# Designing a minibinder against ribosomal RNA large subunit methyltransferase H

Ribosomal RNA large subunit methyltransferase H is a bacterial enzyme that methylates 23S ribosomal RNA. The site studied here comprised one face of a helix, a neighbouring strand and adjoining loops, with part of another helix at its edge.

Target sequence: MKFKIVTIGKIKESFISEGIQEYHSRINRYTRLDLFLIKEERMAKGVSEALILQKEGKRILEKVPHDGLWVALERQGQEMSSREHFDFLNNQVELGWKKIYYLIGGPLGLSPEVLNHSDRQLSLSRMTLTHEMSALFLMEQLYRYLNYTAGEKYHK

Starting binder, a helical protein of 85 residues: GEEEEEVKRMINFQIQQLRAAAEEDIEDYIYALENFISMTKKKKKKVKSKRAKKVLKAFEKILKKRLKKARKKLKKKKKKKKKRQ

Folding the sequences together gives this model.
């Protein structure tokens, strides 16, 4: 299973970037993880939030490949424990999925069109997280999954 | 030491993500380059090791050169698209 994290916007905070680099290094010992940055839509006077979401959503739908599983990060989505997330990932591997795209919106979240196209809507927390914190949080969980899976193989 | 290993890890991460972005399209590549130049500049200000700072300065020059080349390529692609429309 290869992981791709797609985020609207840049990683600007140095401490977040350093954490991402650390977990990227750890994860790449097991499998490839890529972080894709999609340009955010600029907030302009007289432009509605709905239009911004629609434009950002169109970029996601056009740029993110449709050859893998789409998991939208959405605060109102399904919450999972680490174990529930491990079981979800293992089930997708058993179904033959080789790529999973985790989608992280900008400040306004993800458009309804992106959410409706996604195979799963996952909540990392009901609290509001920046896209940078969401990426780091998710990478820690993906590393935990990979490390658990490797440990299970050695214990059989 | 520790700062040099952090710089190596940052550079390896950035190179891998730039390669992945180039596989997608030139606009994603440019956007990643812009972000990574900013991150590299910030790291250069924070490190105390002269050796680490020198490596970051060299890497920043490489990224800026790549950005200039990529922007030229994007301009050429847009002109070609306009002629077909």
């Amino acid at each position: 299973m290869k992981f791709k994290i797609v985020t609207i916007g840049k990683i600007k905070e140095s401490f977040i970037s350093e954490g991402i680099q650390e977990y990227h290094s750890r994860i790449n010992r097991y499998t490839r993880l890529d972080l894709f940055l999609i340009k955010e839509e600029r907030m302009a006077k007289g432009v509605s939030e709905a239009l911004i979401l629609q434009k950002e959503g169109k970029r996601i739908l056009e740029k993110v490949p449709h050859d893998g599983l789409w998991v939208a990060l959405e605060r109102q989505g399904q919450e999972m424990s680490s174990r529930e997330h491990f079981d979800f990932l293992n089930n997708q591997v058993e179904l033959g999925w080789k790529k999973i795209y985790y989608l992280i919106g900008g400040p306004l979240g993800l458009s309804p069109e992106v959410l409706n196209h996604s195979d799963r809507q996952l909540s990392l927390s009901r609290m509001t997280l920046t896209h940078e914190m969401s990426a780091l949080f998710l990478m820690e969980q993906l590393y935990r999954y990979l490390n658990y899976t490797a440990g299970e193989k050695y214990h059989k | 030491g520790e700062e040099e290993e952090e710089v190596k890890r940052m550079i390896n991460f950035q190179i891998q993500q730039l390669r992945a972005a180039a596989e997608e399209d030139i606009e994603d590549y440019i956007y990643a380059l812009e972000n990574f130049i900013s991150m590299t500049k910030k790291k250069k200000k924070k490190v105390k090791s002269k050796r680490a700072k020198k490596v970051l300065k060299a890497f920043e020059k490489i990224l800026k050169k790549r950005l200039k080349k990529a922007r030229k390529k994007l301009k050429k692609k847009k002109k070609k698209k306009k002629k077909r429309q």

The binder's first helix lay across target Gln21, His24 and Phe36, while its second met target Lys10, Glu18, Leu37 and Lys63. Each round altered the best design so far, called the incumbent. All structures and effects on binding were computational predictions, and none was measured.

## Round 1: p.Phe36Tyr

The change p.Phe36Tyr was predicted to enhance affinity. On the binder's second helix, phenylalanine had made no lasting target contact, whereas tyrosine grazed target Leu35 and Leu37. The hydroxyl may have extended the ring's reach toward the strand, although so light a contact explained little. The variant became the incumbent.

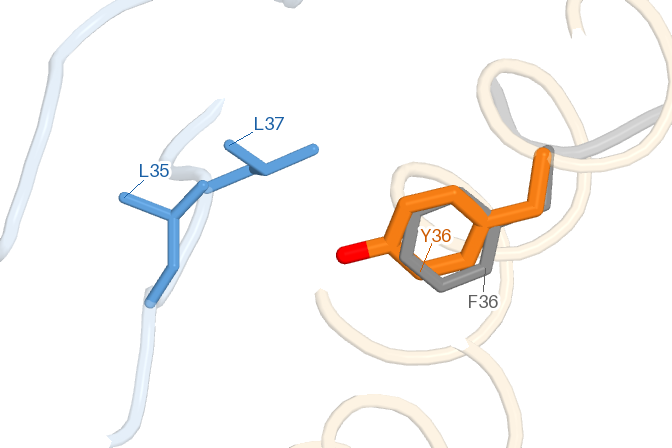
The change p.Phe36Tyr, with the old side chain in gray, the new one in orange, and target Leu35 and Leu37 in blue. The close-ups each come from a single predicted structure, whose polar contacts are dashed; the text follows the consensus of the predictions, so the two can differ.

## Round 2: p.Glu24Leu

For p.Glu24Leu, the prediction was better binding. Glutamate, on the binder's first helix, had only brushed target Phe36 and Lys63. Leucine rested against that phenylalanine, and binder Ala20 gained contact with target Asp34. An aliphatic side chain probably suited the aromatic ring better than a carboxylate did. The change was kept.

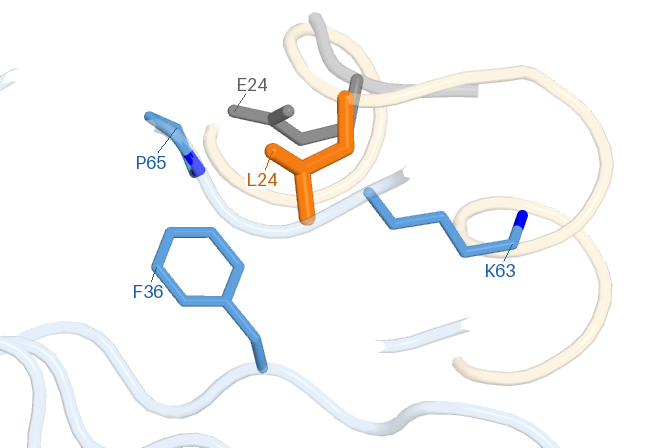
The change p.Glu24Leu beside target Phe36, Lys63 and Pro65.

## Round 3: p.Phe13Tyr + p.Ala20Lys + p.Tyr36Phe

The modelled interaction between the target and the p.Phe13Tyr + p.Ala20Lys + p.Tyr36Phe variant suffered greatly. Binder Phe13 had lain against target Ile20, Gln21 and His24, and binder Ala20 against target Asp34 and Phe36; the third change reversed round 1. The variant could not be placed reliably on the target, so its contacts offered no explanation. The incumbent stayed.

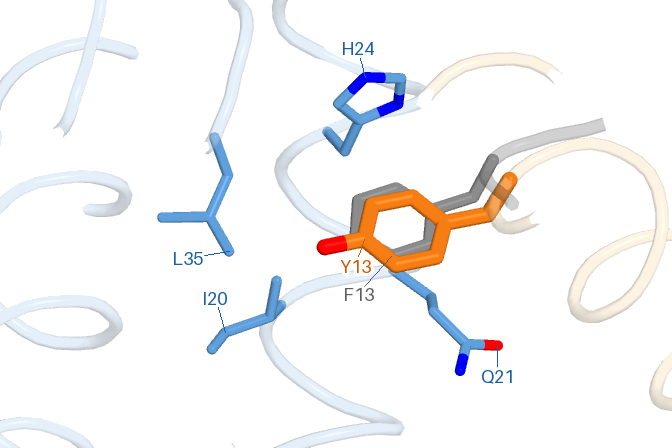
The change p.Phe13Tyr with target Ile20, Gln21, His24 and Leu35.

## Round 4: p.Leu24Met + p.Asn35Gly

The pair p.Leu24Met + p.Asn35Gly seemed to diminish predicted affinity sharply. Methionine retained leucine's contact with target Phe36 and also reached Lys63. Binder Asn35 had touched target Lys10 and Leu37 and hydrogen-bonded to the Ile11 backbone, but glycine merely skimmed Lys10, which also lost its salt bridge to binder Glu34. Removing a polar anchor and loosening the second helix were plausible causes, though neither change was tested alone. Both were discarded.

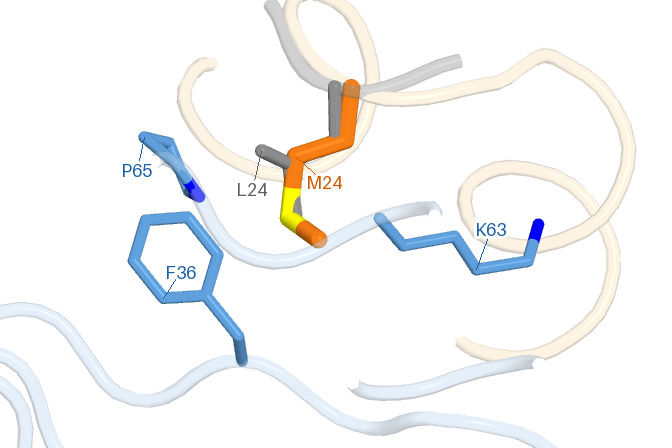
The change p.Leu24Met near target Phe36, Lys63 and Pro65.

## Round 5: p.Met10Leu + p.Arg66Lys

The computed verdict on p.Met10Leu + p.Arg66Lys was better binding. Leucine lay against target Gln21 as methionine had, while binder position 66, on the third helix, engaged the target with neither side chain. Binder Gln17 gained contact with target Asp34, but the contacts gave no clear reason for the result. Both changes were carried forward.

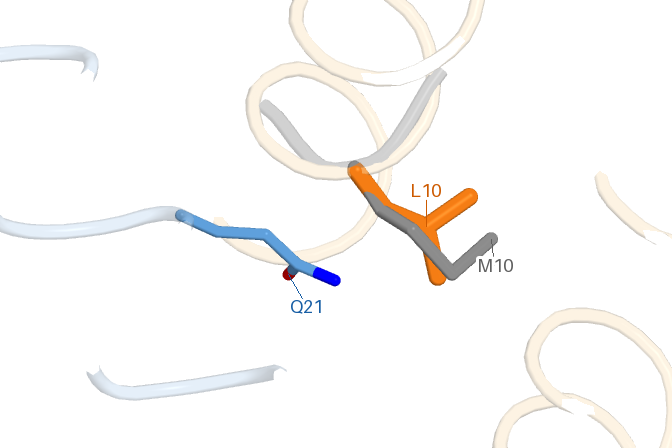
The change p.Met10Leu next to target Gln21.

## Round 6: p.Phe13Ile + p.Lys42Tyr

With p.Phe13Ile + p.Lys42Tyr, the predicted interaction suffered severely. Isoleucine kept contact with target His24 and reached Ser25, but gave up Ile20 and Gln21. Tyrosine leaned on target Ser14 in place of lysine's hydrogen bond to the target Lys12 backbone.

Although binder Gln17 gained hydrogen bonds, binder Arg9 lost its salt bridge to target Glu22, and binder Gln16 its bond to target His24. The short, branched isoleucine may have shifted the first helix, but either change could have been responsible. The incumbent stood.

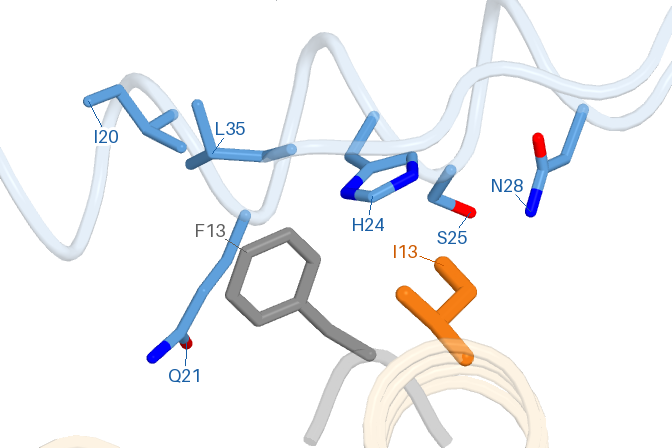
The change p.Phe13Ile among target Ile20, Gln21, His24 and Ser25.

## Round 7: p.Arg9Trp

In the model, p.Arg9Trp appeared to diminish affinity. Arginine, on the first helix, had formed a salt bridge with target Glu22 and touched Ser25. Tryptophan covered target Gln21, Glu22 and Ser25, hydrogen-bonding to the last, and binder Met39 reached target Ser17. The broader contact apparently did not repay the lost charge pairing, and arginine was retained.

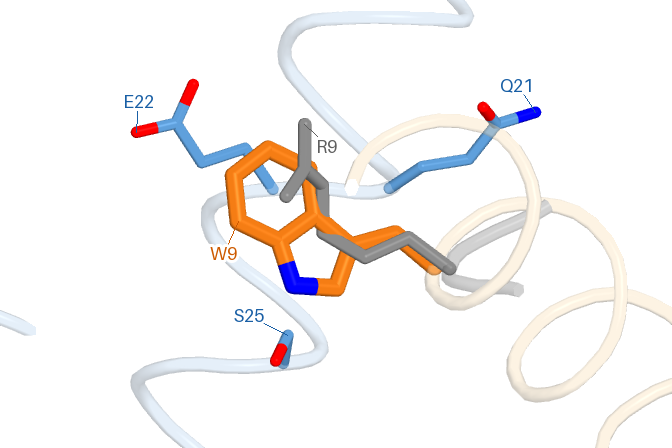
The change p.Arg9Trp beside target Gln21, Glu22 and Ser25.

## Round 8: p.Phe59His

For p.Phe59His, the prediction was essentially unchanged binding. Neither ring at this third-helix position made sustained contact with the target, which probably explained the tolerance of a more polar residue. The change was not adopted.

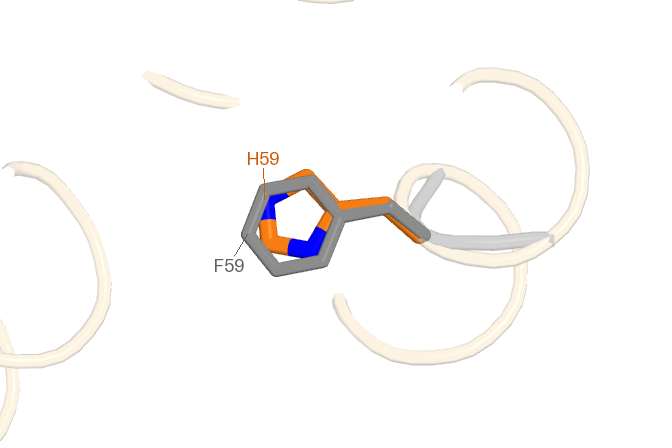
The change p.Phe59His, with no target residue near enough to draw.

## Round 9: p.Phe13Met + p.Gln14Thr + p.Met39Gln

The computed interaction between the target and the p.Phe13Met + p.Gln14Thr + p.Met39Gln variant benefited. Binder Met13 preserved phenylalanine's contacts with target Ile20, Gln21 and His24 and added Leu35, perhaps because a flexible chain could follow the seam between helix and strand. Binder position 14 had no persistent target contact before or after.

Binder Met39 had rested on target Lys12; glutamine instead touched target Ser17 and hydrogen-bonded to Gln21 and the Ile11 backbone, a plausible match for this polar patch. Binder Gln17 also gained a hydrogen bond to target Asp34. The contributions could not be separated, and all three changes entered the incumbent.

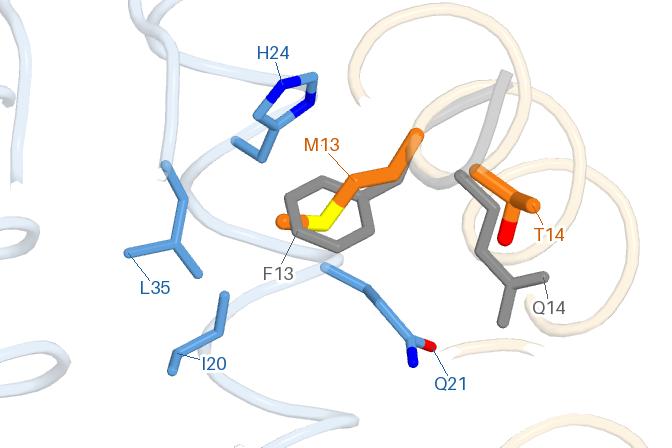
The changes p.Phe13Met + p.Gln14Thr with target Ile20, Gln21, His24 and Leu35.

## Round 10: p.Ile62Arg

The change p.Ile62Arg seemed to leave predicted affinity about intact. Neither isoleucine nor arginine engaged the target from this third-helix position, so the new charge found no partner across the interface. The incumbent remained.

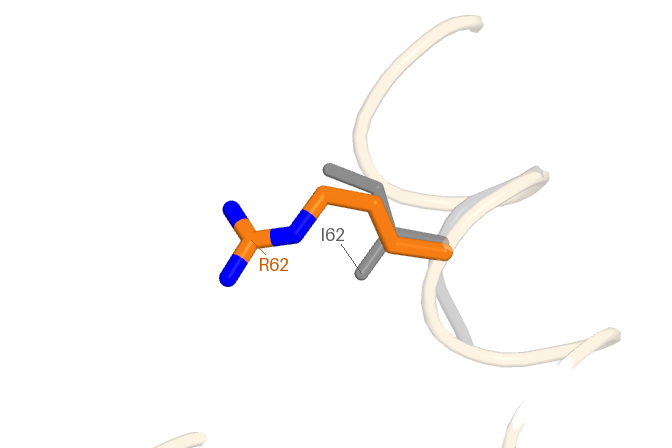
The change p.Ile62Arg, with no target residue within drawing range.

## Round 11: p.Gln16Phe + p.Lys42Leu

The forecast for p.Gln16Phe + p.Lys42Leu was much worse binding. Phenylalanine lay against target His24, as glutamine had in the incumbent's model. Leucine, unable to reproduce lysine's hydrogen bond to the target Lys12 backbone, only grazed Lys12 and Ser14. Binder Gln17 gained contact with target Leu35 but lost its bond to Asp34. As in round 6, suspicion fell on the loss of binder Lys42, though again it was not isolated. Neither change was kept.

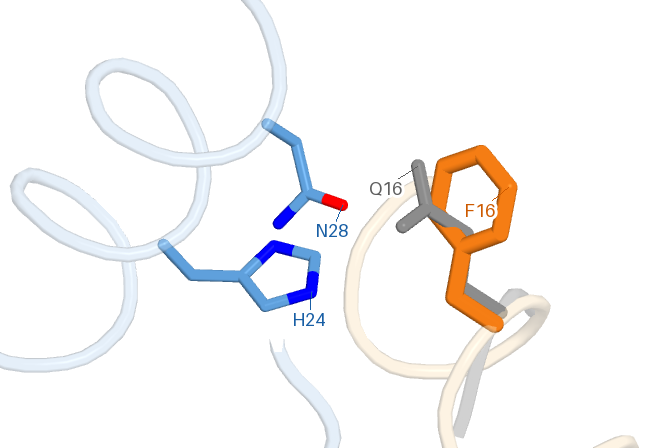
The change p.Gln16Phe near target His24 and Asn28.

## Round 12: p.Gln16Ala + p.Asn35Lys

The modelled interaction suffered heavily under p.Gln16Ala + p.Asn35Lys. The pair removed the glutamine resting on target His24 and the asparagine that touched target Lys10 and Leu37 and bonded to the Ile11 backbone. A new lysine near target Lys10 might have been repelled, but no trustworthy arrangement of the complex emerged to test that idea. The incumbent was retained.

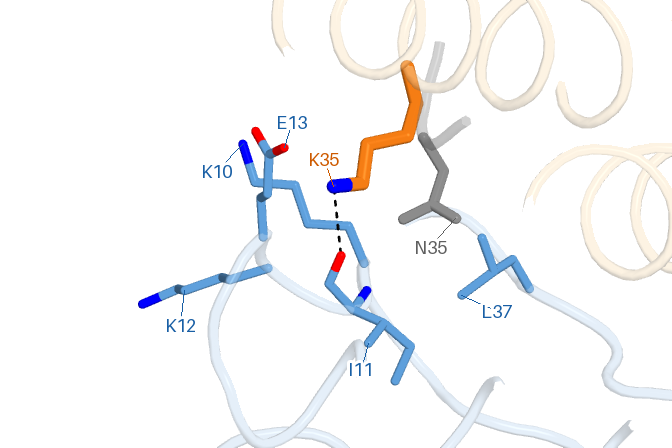
The change p.Asn35Lys with target Lys10, Ile11, Lys12 and Leu37.

## Round 13: p.Asp28Thr + p.Ile62Arg

Together, p.Asp28Thr + p.Ile62Arg appeared to enhance computed affinity. Binder Asp28, on the second helix, had formed a salt bridge with target Lys63, whereas threonine only brushed that lysine and target Leu37. Binder Glu27 took over the bridge, and binder Leu24 reached target Pro65.

Binder Arg62 again made no stable target contact. Because it had been neutral alone in the same incumbent, threonine was the likelier source of the gain, perhaps by thinning a crowd of acidic side chains around one lysine. Both changes were carried forward.

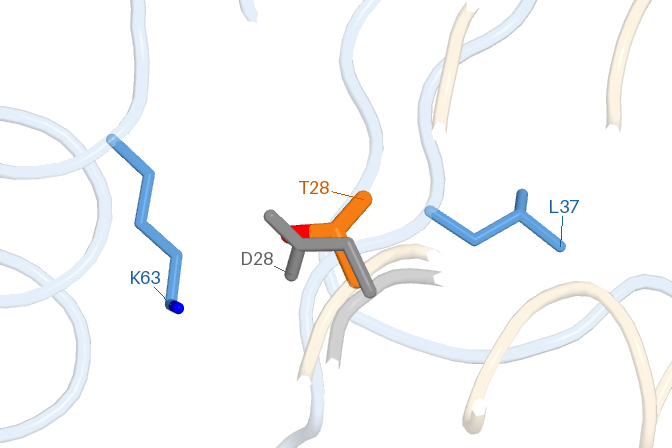
The change p.Asp28Thr beside target Leu37 and Lys63.

## Round 14: p.Glu6Asp + p.Asp25Glu

For p.Glu6Asp + p.Asp25Glu, the prediction was far worse binding. Shortening binder residue 6 removed a faint contact with target Gln21. In the binder's loop, Glu25 kept aspartate's salt bridge to target Lys63 and also lay against it. Elsewhere, binder Ala20 left target Asp34, and binder Gln39 lost its bond to the target Ile11 backbone. These losses suggested that the binder had shifted despite the conserved charges, though they did not reveal which change was responsible. The pair was dropped.

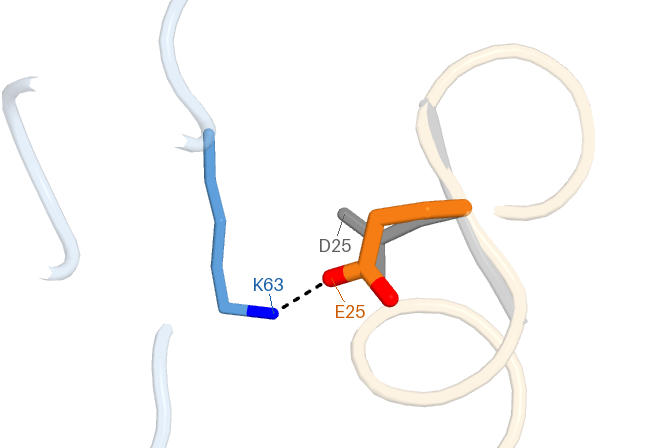
The change p.Asp25Glu next to target Lys63.

## Round 15: p.Gln16Glu

The predicted interaction between the target and the p.Gln16Glu variant was largely unaffected. In this incumbent, binder Gln16 hydrogen-bonded to target His24, Asn28, Asp34 and the Leu33 backbone. Glutamate, which lacks the amide's donor group, kept only the bonds to His24 and Asn28. Binder Gln17 picked up the target Leu33 backbone while releasing its bonds to His24 and Asp34, a rearrangement that may have partly compensated. Glutamine was retained.

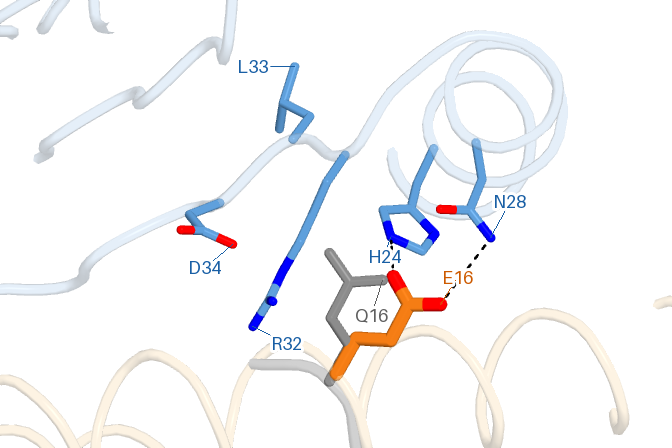
The change p.Gln16Glu among target His24, Asn28, Leu33 and Asp34.

## The resulting design

The best design was the incumbent from round 13, predicted to bind far better than the starting binder. It carried p.Met10Leu + p.Phe13Met + p.Gln14Thr + p.Glu24Leu + p.Asp28Thr + p.Phe36Tyr + p.Met39Gln + p.Ile62Arg + p.Arg66Lys, and its interface was modelled with confidence.

Final sequence: GEEEEEVKRLINMTIQQLRAAAELDIETYIYALENYISQTKKKKKKVKSKRAKKVLKAFEKRLKKKLKKARKKLKKKKKKKKKRQ

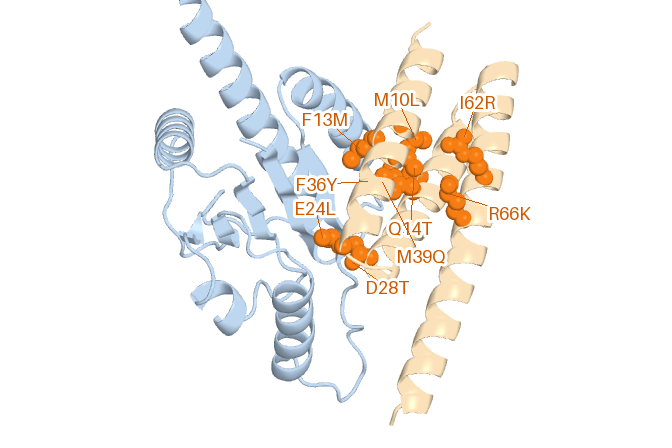
The final complex, with the target in pale blue, the binder in pale orange, and side chains that differ from the start as orange spheres.

## What the target asked of a binder

On the binder's first helix, the predictions favored nonpolar side chains at both ends of a polar centre: Leu10 and Met13 against the target helix, and small Ala20 and aliphatic Leu24 against target Phe36. Between them, binder Gln16 and Gln17 supplied hydrogen bonds around target His24 and Asp34, with glutamate tolerated at position 16.

On the second helix, the favored design laid Tyr31 across target Lys10 and Leu37, preferred tyrosine to phenylalanine at position 36, and offered the target loop's backbone hydrogen bonds from Asn35, Gln39 and Lys42. Complementary charges completed the interface: binder Arg9 met target Glu22, binder Lys43 and Lys46 met target Glu18, and binder Glu34 met target Lys10. Binder Asp25 and Glu27 shared target Lys63, with neutral Thr28 nearby.

The predictions argued against trading binder Arg9 for tryptophan. They also warned against replacing binder Asn35 or Lys42, placing isoleucine or tyrosine at position 13, or assuming that exchanges between aspartate and glutamate were harmless, although each of these warnings rested on combined changes.